A binder for this site has to satisfy two kinds of chemistry at once. Exposed aromatic rings offer nonpolar surface, while nearby lysines, an aspartate and backbone groups need polar partners if they are to give up their water. The target is a bacterial protein containing a Phage-Barnase-EndoU-ColicinE5/D-RelE like nuclease 2 domain, and the binder is a nanobody.

Target sequence: MKETVVDRYGNQIYLTDERWQHIADTHPYMIGYKEHLLQTLRTGRRKQDAFDSTKYKYYKKFEDLEIGFNHVIVVVKCESAKDNNFVLTAYQTFIYSR

Starting nanobody: QVQLQESGGGLVQAGGSLRLSCAASGNTDIILAVGWYRQAPGKEREFVASIFSGGITRYADSVKGRFTISRDNAKNTVYLQMNSLKPEDTAVYYCAVSDFEGYPDEDSYSYWGQGTQVTVSS

Folding the sequences together gives this model.
């Protein structure tokens, strides 16, 4: 099973149940935030990883996250030759003054 | 490209000190966060300390008060000063770098050093 969204740039990105379980296992506080993850993909900005050009970090500010955090980050693997874009992981963080 | 060189590991008696170095070369302006992680045999890799480009530092509870992370921008080098070492600090220590502006998380790091062994004898 997988959920698919289209980002603001027109790319299809999917989240598998296996990757969601990985996120829940590594970042248990994310269990209640799947919709925030999906919204970050749909409407968030992204930055290509400077150390791995096949990865992008999508990010979006939210006001209703865990205490001390103000952004959701979603790491996406983009296999451009296959038009295959999928979520690797997601977490919450704090970004100063944006 | 960025290259990382870790150094400073070794064997030390409990109560002793070591300073680890993570020297970066190449296109270092893209590095916004540096973290230290460690992995003991048979255990998952765990966070030790991190420093963000603005100088904000974070520490694992197990090392707080004993370890200090610092940066020498002129040398593009991050240090981990480890004091009051205990046998449970024995591990391979890795430095990792990230180009992301947010508070450093393990998933923010895409480039990792090869590791340096720290062994603390009782």

All structures and effects on binding described here are computed, not measured. Numbering runs sequentially along each chain rather than by an antibody scheme. Mutations are always in the binder, and each variant is compared with the parent sequence, the best design up to that point.

In the starting model, the long CDR3 loop makes most of the contacts, reaching from the target's Phe51 loop across its strands to its C-terminal segment.

## Variant 1: two aromatic rings

The mutations p.Phe100Trp + p.Tyr103Trp make the binder a worse predicted partner for the target. In the parent sequence, CDR3 Phe100 rests against target Lys57, Tyr59, Ile73 and Ile95, while Tyr103 hydrogen-bonds through its backbone to target Thr93 and Phe94. The variant has no reliable modelled placement, so crowding by the larger indole rings is only a possibility.

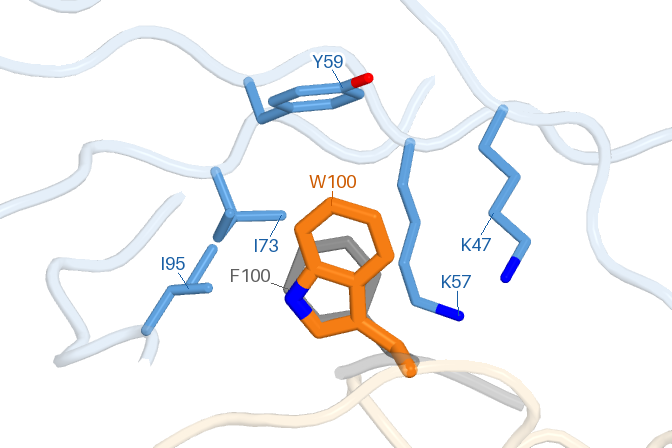
The p.Phe100Trp site with target Lys57, Tyr59, Ile73 and Ile95; in all close-ups the old side chain is gray, the new one orange and the target's residues blue. Dashes in these pictures mark polar contacts in a single prediction; some don't hold up in repeat predictions, and the text doesn't count them.

## Variant 2: positions 32, 98 and 100

The predicted outcome of p.Leu32Trp + p.Ser98Arg + p.Phe100Leu is a loss of binding. CDR1 Leu32 only grazes target Lys47, and CDR3 Ser98 grazes target Phe51 and Lys57. No dependable complex emerges. Arginine near a lysine, or removal of the well-packed Phe100 ring, could be responsible.

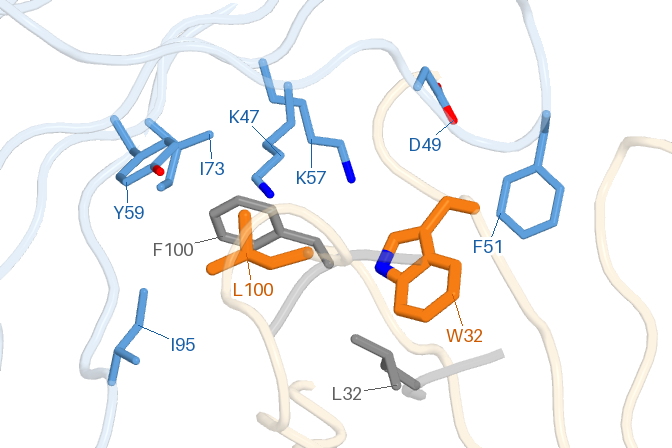
The p.Phe100Leu and p.Leu32Trp sites with target Lys47, Lys57, Tyr59 and Ile95.

## Variant 3: positions 56 and 107

Built from the parent sequence, the p.Ile56Ser + p.Asp107Gln variant is expected to be the weaker binder. CDR2 Ile56 lies against target Tyr96, and CDR3 Asp107 hydrogen-bonds to target His27 and Thr89. Serine offers less nonpolar surface and glutamine is longer and neutral, but their new contacts are uncertain.

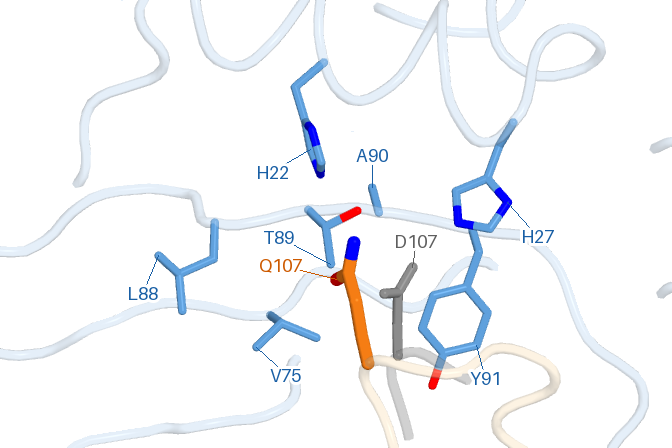
The p.Asp107Gln variant laid onto the parent's pose, with target His27, Thr89 and Tyr91.

## Variant 4: positions 102 and 107

By prediction, p.Gly102Met + p.Asp107Asn probably impairs binding. CDR3 Gly102 skims target Thr93, Phe94 and Ile95, where methionine would need more room. Asparagine keeps the shape of Asp107 without its charge. The complex cannot be modelled with confidence, leaving the cause open.

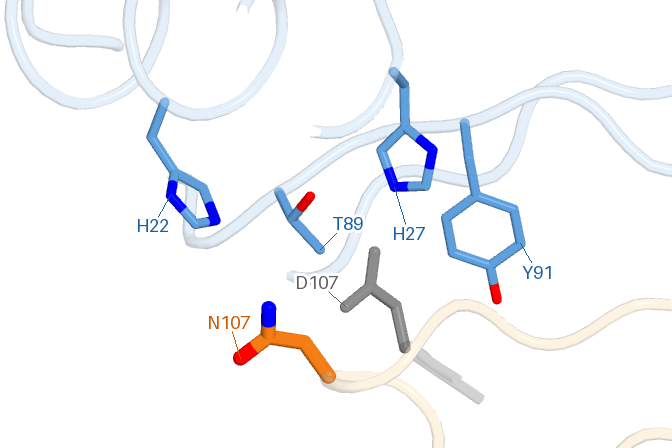
The p.Asp107Asn site with target His22, His27, Thr89 and Tyr91.

## Variant 5: three polar positions

The binder bearing p.Asp107Tyr + p.Ser108Ala + p.Ser110Asp is predicted to stick less well than the parent sequence. All three original CDR3 side chains form hydrogen bonds: Asp107 to target His27 and Thr89, Ser108 to target Tyr91, and Ser110 to target Asp49. Altering them together may cost too much, though no trustworthy pose is available to show it.

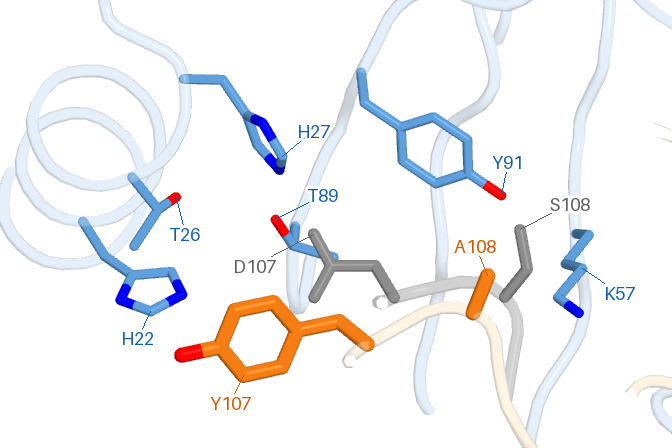
The variant with p.Asp107Tyr and p.Ser108Ala laid onto the parent's pose, with target His27, Lys57, Thr89 and Tyr91.

## Variant 6: two amides

Introducing p.Glu101Gln + p.Ser110Asn makes the nanobody bind worse in the prediction. CDR3 Glu101 forms a salt bridge with target Arg98, which a neutral amide cannot reproduce, and asparagine adds bulk where Ser110 meets target Asp49 and Phe51. The variant's placement is unresolved, and neither mutation can be singled out.

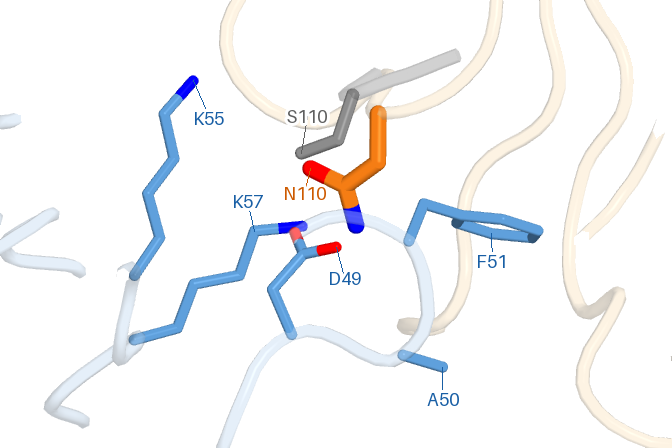
The p.Ser110Asn variant laid onto the parent's pose, with target Asp49, Phe51 and Lys57.

## Variant 7: positions 32, 33 and 98

For p.Leu32Asn + p.Ala33Val + p.Ser98Asp, the computed outcome is a loss. Leu32 and Ser98 touch the target only lightly, and CDR1 Ala33 has no consistent contact. With no credible pose for the variant, contacts do not explain this result; these residues may help shape the binder's own loops.

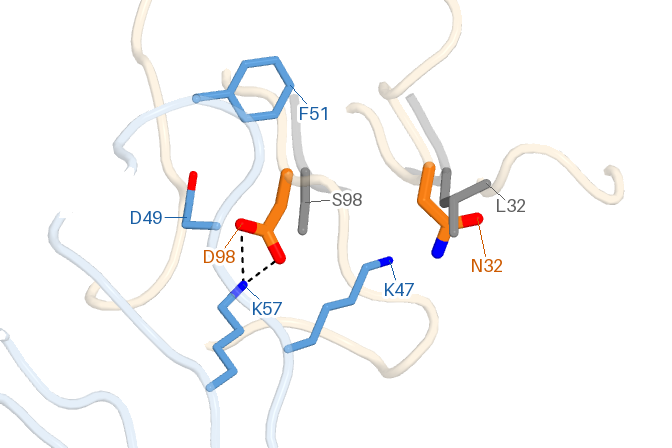
The p.Ser98Asp and p.Leu32Asn sites with target Lys47, Asp49, Phe51 and Lys57.

## Variant 8: positions 102 and 111

The p.Gly102Leu + p.Tyr111Val variant is modelled as a weaker binder than its parent. CDR3 Tyr111 leans on target Phe51, a ring that valine may be too short to reach. Leucine, like methionine earlier, puts a sizeable side chain beside target Thr93 to Ile95. Both explanations are tentative, since the variant finds no firm placement.

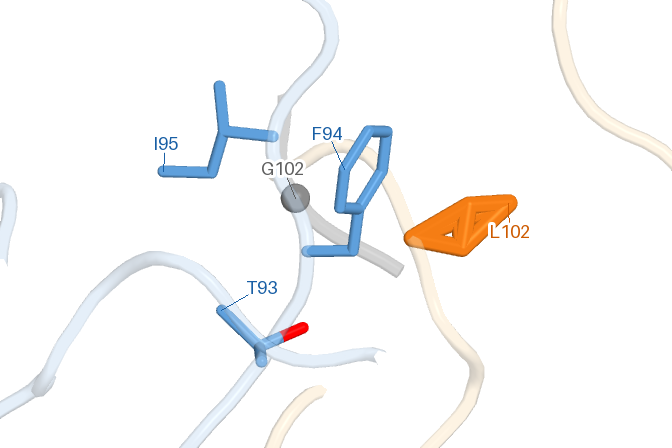
The p.Gly102Leu site with target Thr93, Phe94 and Ile95.

## Variant 9: two carboxylates

The pair p.Asp99Gln + p.Glu101Trp probably reduces binding, as computed. CDR3 Asp99 forms a salt bridge with target Lys57 and a hydrogen bond to the backbone of target Ala50, despite lying near the like-charged target Asp49. The mutations remove its charge and that of Glu101, the partner of target Arg98. No reliable complex results.

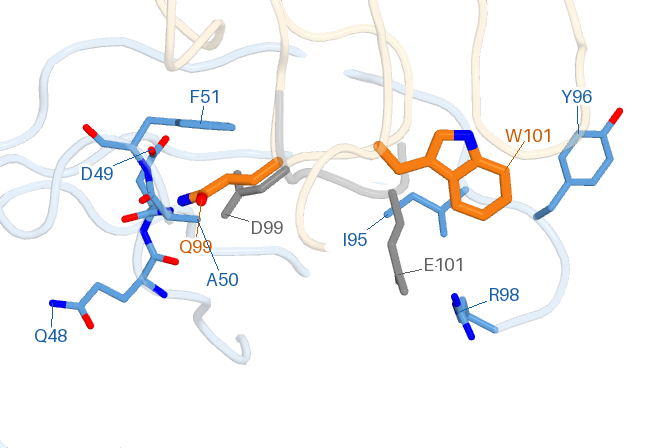
The p.Asp99Gln + p.Glu101Trp variant laid onto the parent's pose, with target Asp49, Ala50, Tyr96 and Arg98.

## Variant 10: CDR1 and CDR2

With p.Ile30Arg + p.Arg58Phe, the binder is predicted to stick far better than the parent sequence. Arg30 keeps the packing that isoleucine makes on target Ala50 and Phe51, although its charge comes close to target Lys47. Phe58 brushes target Tyr96, where arginine has no lasting contact, and binder Ile31 now packs against target Phe51.

Added nonpolar contact at both aromatic residues may help, but these modest changes do not fully explain so large a gain. Both mutations are carried forward.

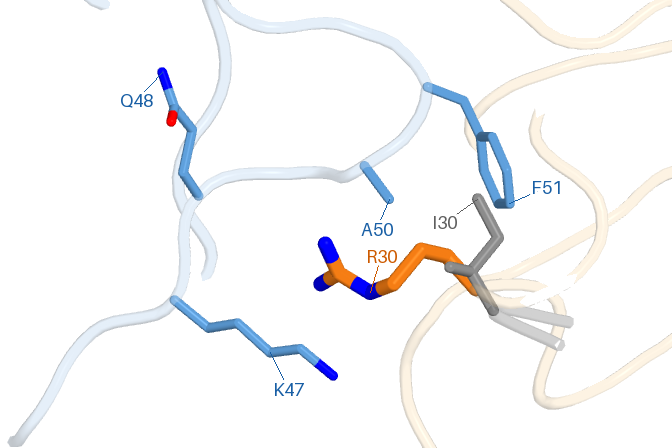
The p.Ile30Arg site with target Lys47, Gln48, Ala50 and Phe51.

## Variant 11: three smaller side chains

The combination p.Phe52Leu + p.Tyr103Val + p.Asp107Ser makes the binder a better predicted partner. CDR2 Leu52 packs against target Tyr96, whereas Phe52 has no regular target contact. Val103 preserves the backbone hydrogen bonds to target Thr93 and Phe94 and adds packing on target Phe69 and Phe94. Ser107 gives up the bond to target Thr89 but stays against target Tyr91, and binder Asp99 gains packing on target Lys47.

The smaller residues plausibly let the surfaces fit more closely. All three enter the parent sequence.

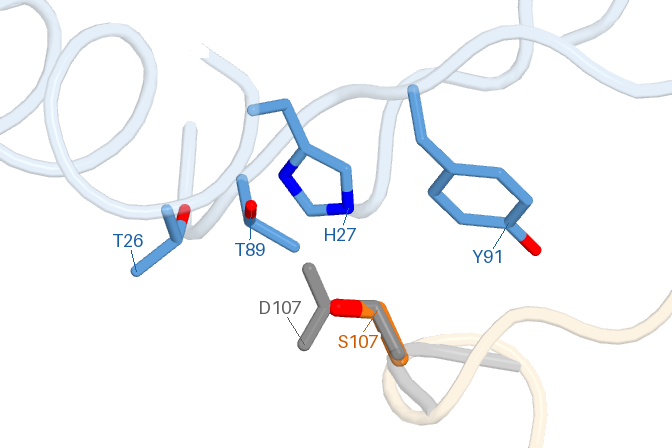
The p.Asp107Ser site with target Thr26, His27, Thr89 and Tyr91.

## Variant 12: neighbours in CDR3

The outcome of p.Glu101Gln + p.Gly102Val is a predicted improvement. In the current parent, Glu101 no longer pairs with target Arg98 and merely grazes target Phe94 and Ile95. Gln101 packs on target Tyr96, forms a backbone-to-backbone hydrogen bond with it, and bonds to the backbone of target Arg98. Val102, like glycine, makes only light contact.

Elsewhere, binder Arg30 gains a hydrogen bond to the backbone of target Gln48 and leaves target Phe51, which binder Asp99 now touches. Binder Val103 trades target Phe69 for Tyr96. Gln101 also appears in the weaker variant 6, so its value may depend on its companions or on the salt bridge being absent already. Both mutations are kept.

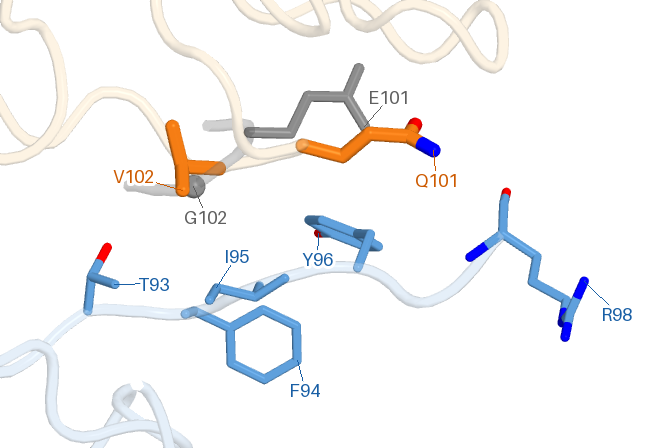
The p.Glu101Gln and p.Gly102Val sites with target Thr93 to Tyr96 and Arg98.

## Variant 13: two serines

Made from this new parent, the p.Ser108Gly + p.Ser110Asp variant is the weaker binder by prediction. Ser108 now hydrogen-bonds to target Thr93, and glycine loses that bond. Asp110 converts the serine's hydrogen bond with target Lys57 into a salt bridge, but sits near target Asp49. Attraction and repulsion may roughly cancel there, leaving the lost Ser108 hydroxyl as a plausible cost.

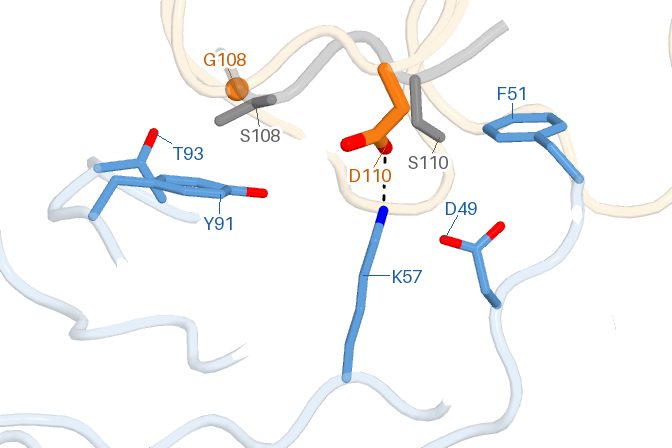
The p.Ser110Asp and p.Ser108Gly sites with target Asp49, Lys57, Tyr91 and Thr93.

## Variant 14: positions 52, 102 and 108

In the model, p.Leu52Arg + p.Val102Tyr + p.Ser108Val probably impairs binding severely. The binder shifts on the target, and neither Arg52 nor Tyr102 holds a contact. Binder Ile56 and Phe58 also leave target Tyr96, so the whole CDR2 cluster around that ring is lost. Val108 packs on target Tyr91 but cannot replace the hydrogen bond to target Thr93. Which mutation drives the shift is unclear.

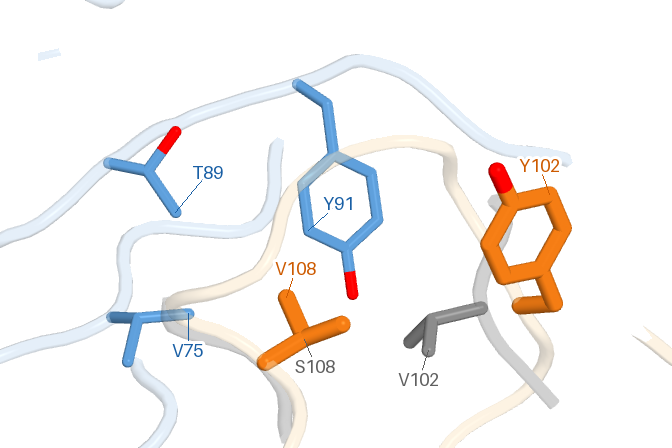
The p.Ser108Val and p.Val102Tyr sites, with the parent laid onto the new pose and target Val75, Thr89 and Tyr91 drawn.

## Variant 15: positions 58, 99 and 111

The binder bearing p.Phe58Pro + p.Asp99Ala + p.Tyr111Phe is expected to stick far worse than the parent sequence. Proline removes a ring from target Tyr96 and may distort the binder's backbone. Alanine cannot make the bonds from Asp99 to target Lys57 and Ala50. Phe111 retains a ring for target Phe51 and seems the mildest change, but no convincing pose is found.

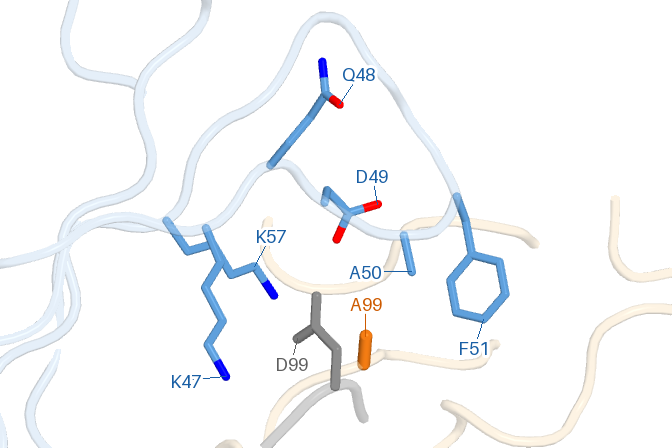
The p.Asp99Ala site with target Lys47, Asp49, Ala50 and Lys57.

## Variant 16: positions 30 and 103

The mutations p.Arg30Ser + p.Val103Tyr make predicted binding worse. Ser30 loses the hydrogen bond to target Gln48 and hardly reaches target Ala50. Tyr103 keeps the backbone bond to target Phe94 but loses valine's packing on that residue and on target Tyr96. The result fits the earlier gains with Arg30 and Val103 without separating their contributions.

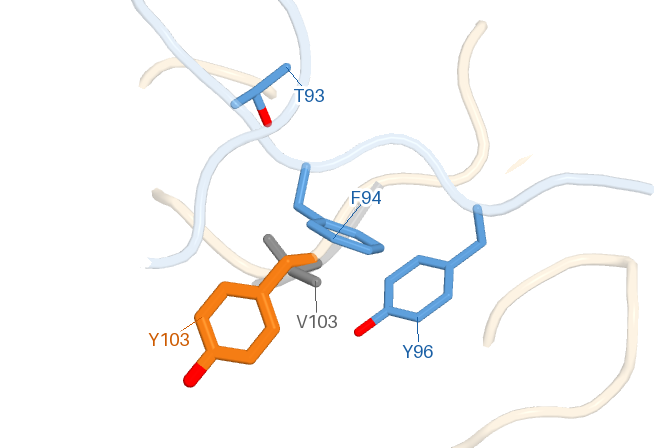
The p.Val103Tyr site with target Thr93, Phe94 and Tyr96.

## Variant 17: positions 52 and 102

The computed outcome of p.Leu52Pro + p.Val102Leu is a large loss, with no well-defined complex. Proline replaces a leucine that packs on target Tyr96 and constrains the CDR2 backbone. Position 102 lies close to target Thr93 to Ile95, and every variant with a residue larger than valine there scores as a weaker predicted binder. This suggests limited room, although each carries other mutations.

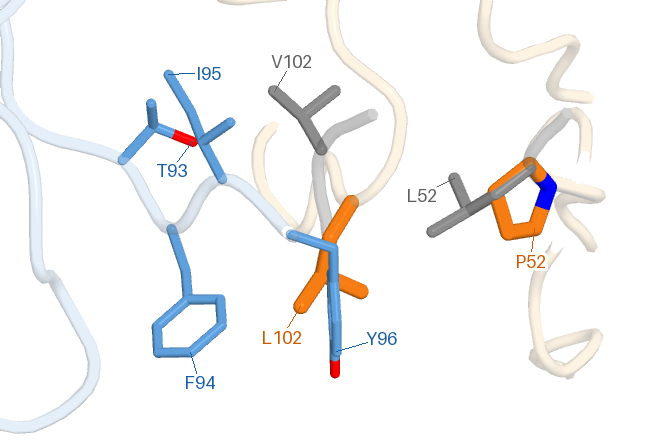
The p.Val102Leu + p.Leu52Pro variant laid onto the parent's pose, with target Thr93 to Tyr96.

## Variant 18: two added charges

The p.Pro104Lys + p.Ser110Asp variant is predicted to be neither clearly stronger nor weaker than the parent sequence, which is retained. Neither residue at CDR3 position 104 engages the target consistently. Asp110 again pairs with target Lys57 beside target Asp49, and also touches target Phe51. Binder Asp105 gains packing on target Thr93, while binder Val103 loses its backbone bond to target Phe94 and its packing on target Tyr96. Gains and losses appear to balance.

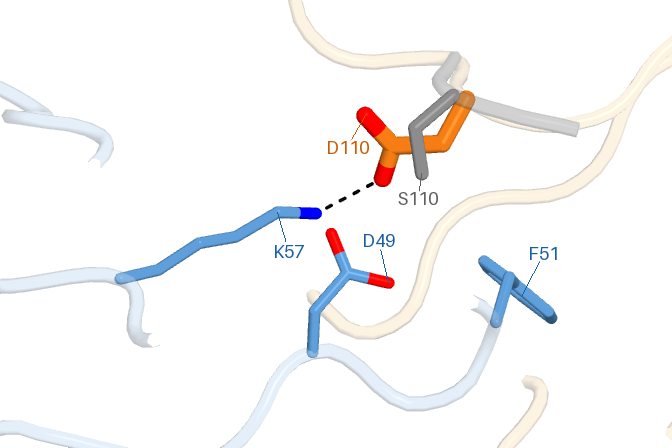
The p.Ser110Asp site with target Asp49, Phe51 and Lys57.

## Variant 19: positions 99 and 110

According to the prediction, p.Asp99His + p.Ser110Trp probably weakens binding greatly. Both original residues engage target Lys57, Asp99 by a salt bridge and Ser110 by a hydrogen bond. Histidine lacks the negative charge, and tryptophan brings much more bulk. The variant has no secure placement, as with the other replacements of Asp99.

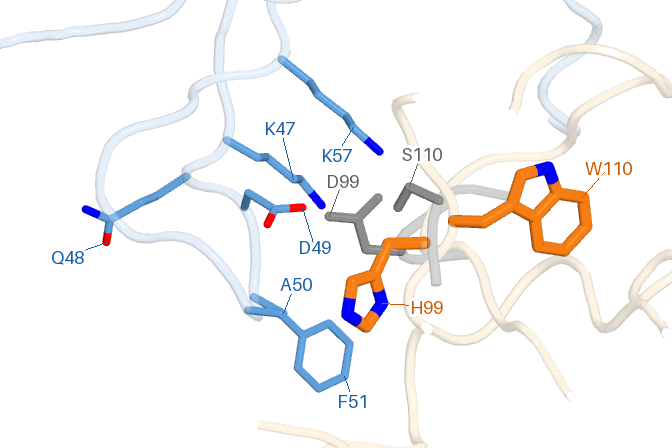
The p.Asp99His and p.Ser110Trp sites with target Lys47, Asp49, Phe51 and Lys57.

## What the site favors

The best design is variant 12, which combines p.Ile30Arg + p.Phe52Leu + p.Arg58Phe + p.Glu101Gln + p.Gly102Val + p.Tyr103Val + p.Asp107Ser. It has a confidently modelled interface and is predicted to bind far better than the starting nanobody.

Final nanobody: QVQLQESGGGLVQAGGSLRLSCAASGNTDRILAVGWYRQAPGKEREFVASILSGGITFYADSVKGRFTISRDNAKNTVYLQMNSLKPEDTAVYYCAVSDFQVVPDESSYSYWGQGTQVTVSS

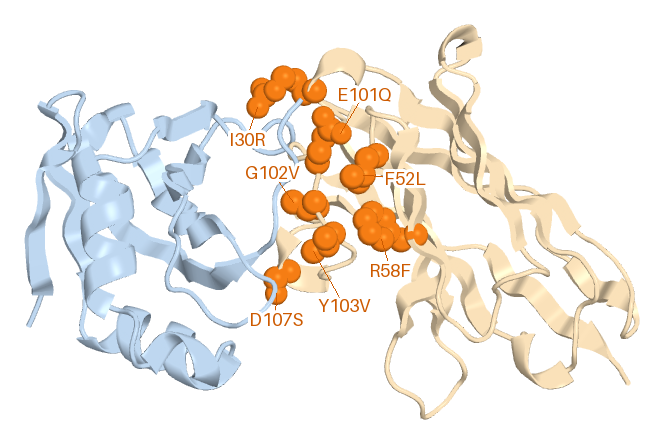
The final complex, with the target pale blue, the binder pale orange and side chains that differ from the start as orange spheres.

Because mutations always come in groups, preferences at single positions are inferences. The predictions favor nonpolar cover for two target rings: binder Leu52, Ile56 and Phe58 around Tyr96, and binder Val2, Ile31, Val97 and Tyr111 around Phe51. Between them, they favor phenylalanine at binder position 100, against target Tyr59, Ile73 and Ile95, and aspartate at 99, paired with target Lys57.

Along target Phe94 to Arg98, the predictions favor backbone hydrogen bonding from binder Gln101 and Val103, with a compact valine between them. Binder Arg30 supplies the reach to bond with the backbone of target Gln48. Small serines suit binder positions 107, 108 and 110, beside target Tyr91, Thr93 and Lys57 respectively.

The changes to avoid, on these predictions, are replacing binder Asp99 or Phe100, putting large side chains at 102 or 103, and introducing proline or charge into the CDR2 cluster. A carboxylate at binder position 110 brings no evident gain, perhaps because it cannot reach target Lys57 without also approaching target Asp49.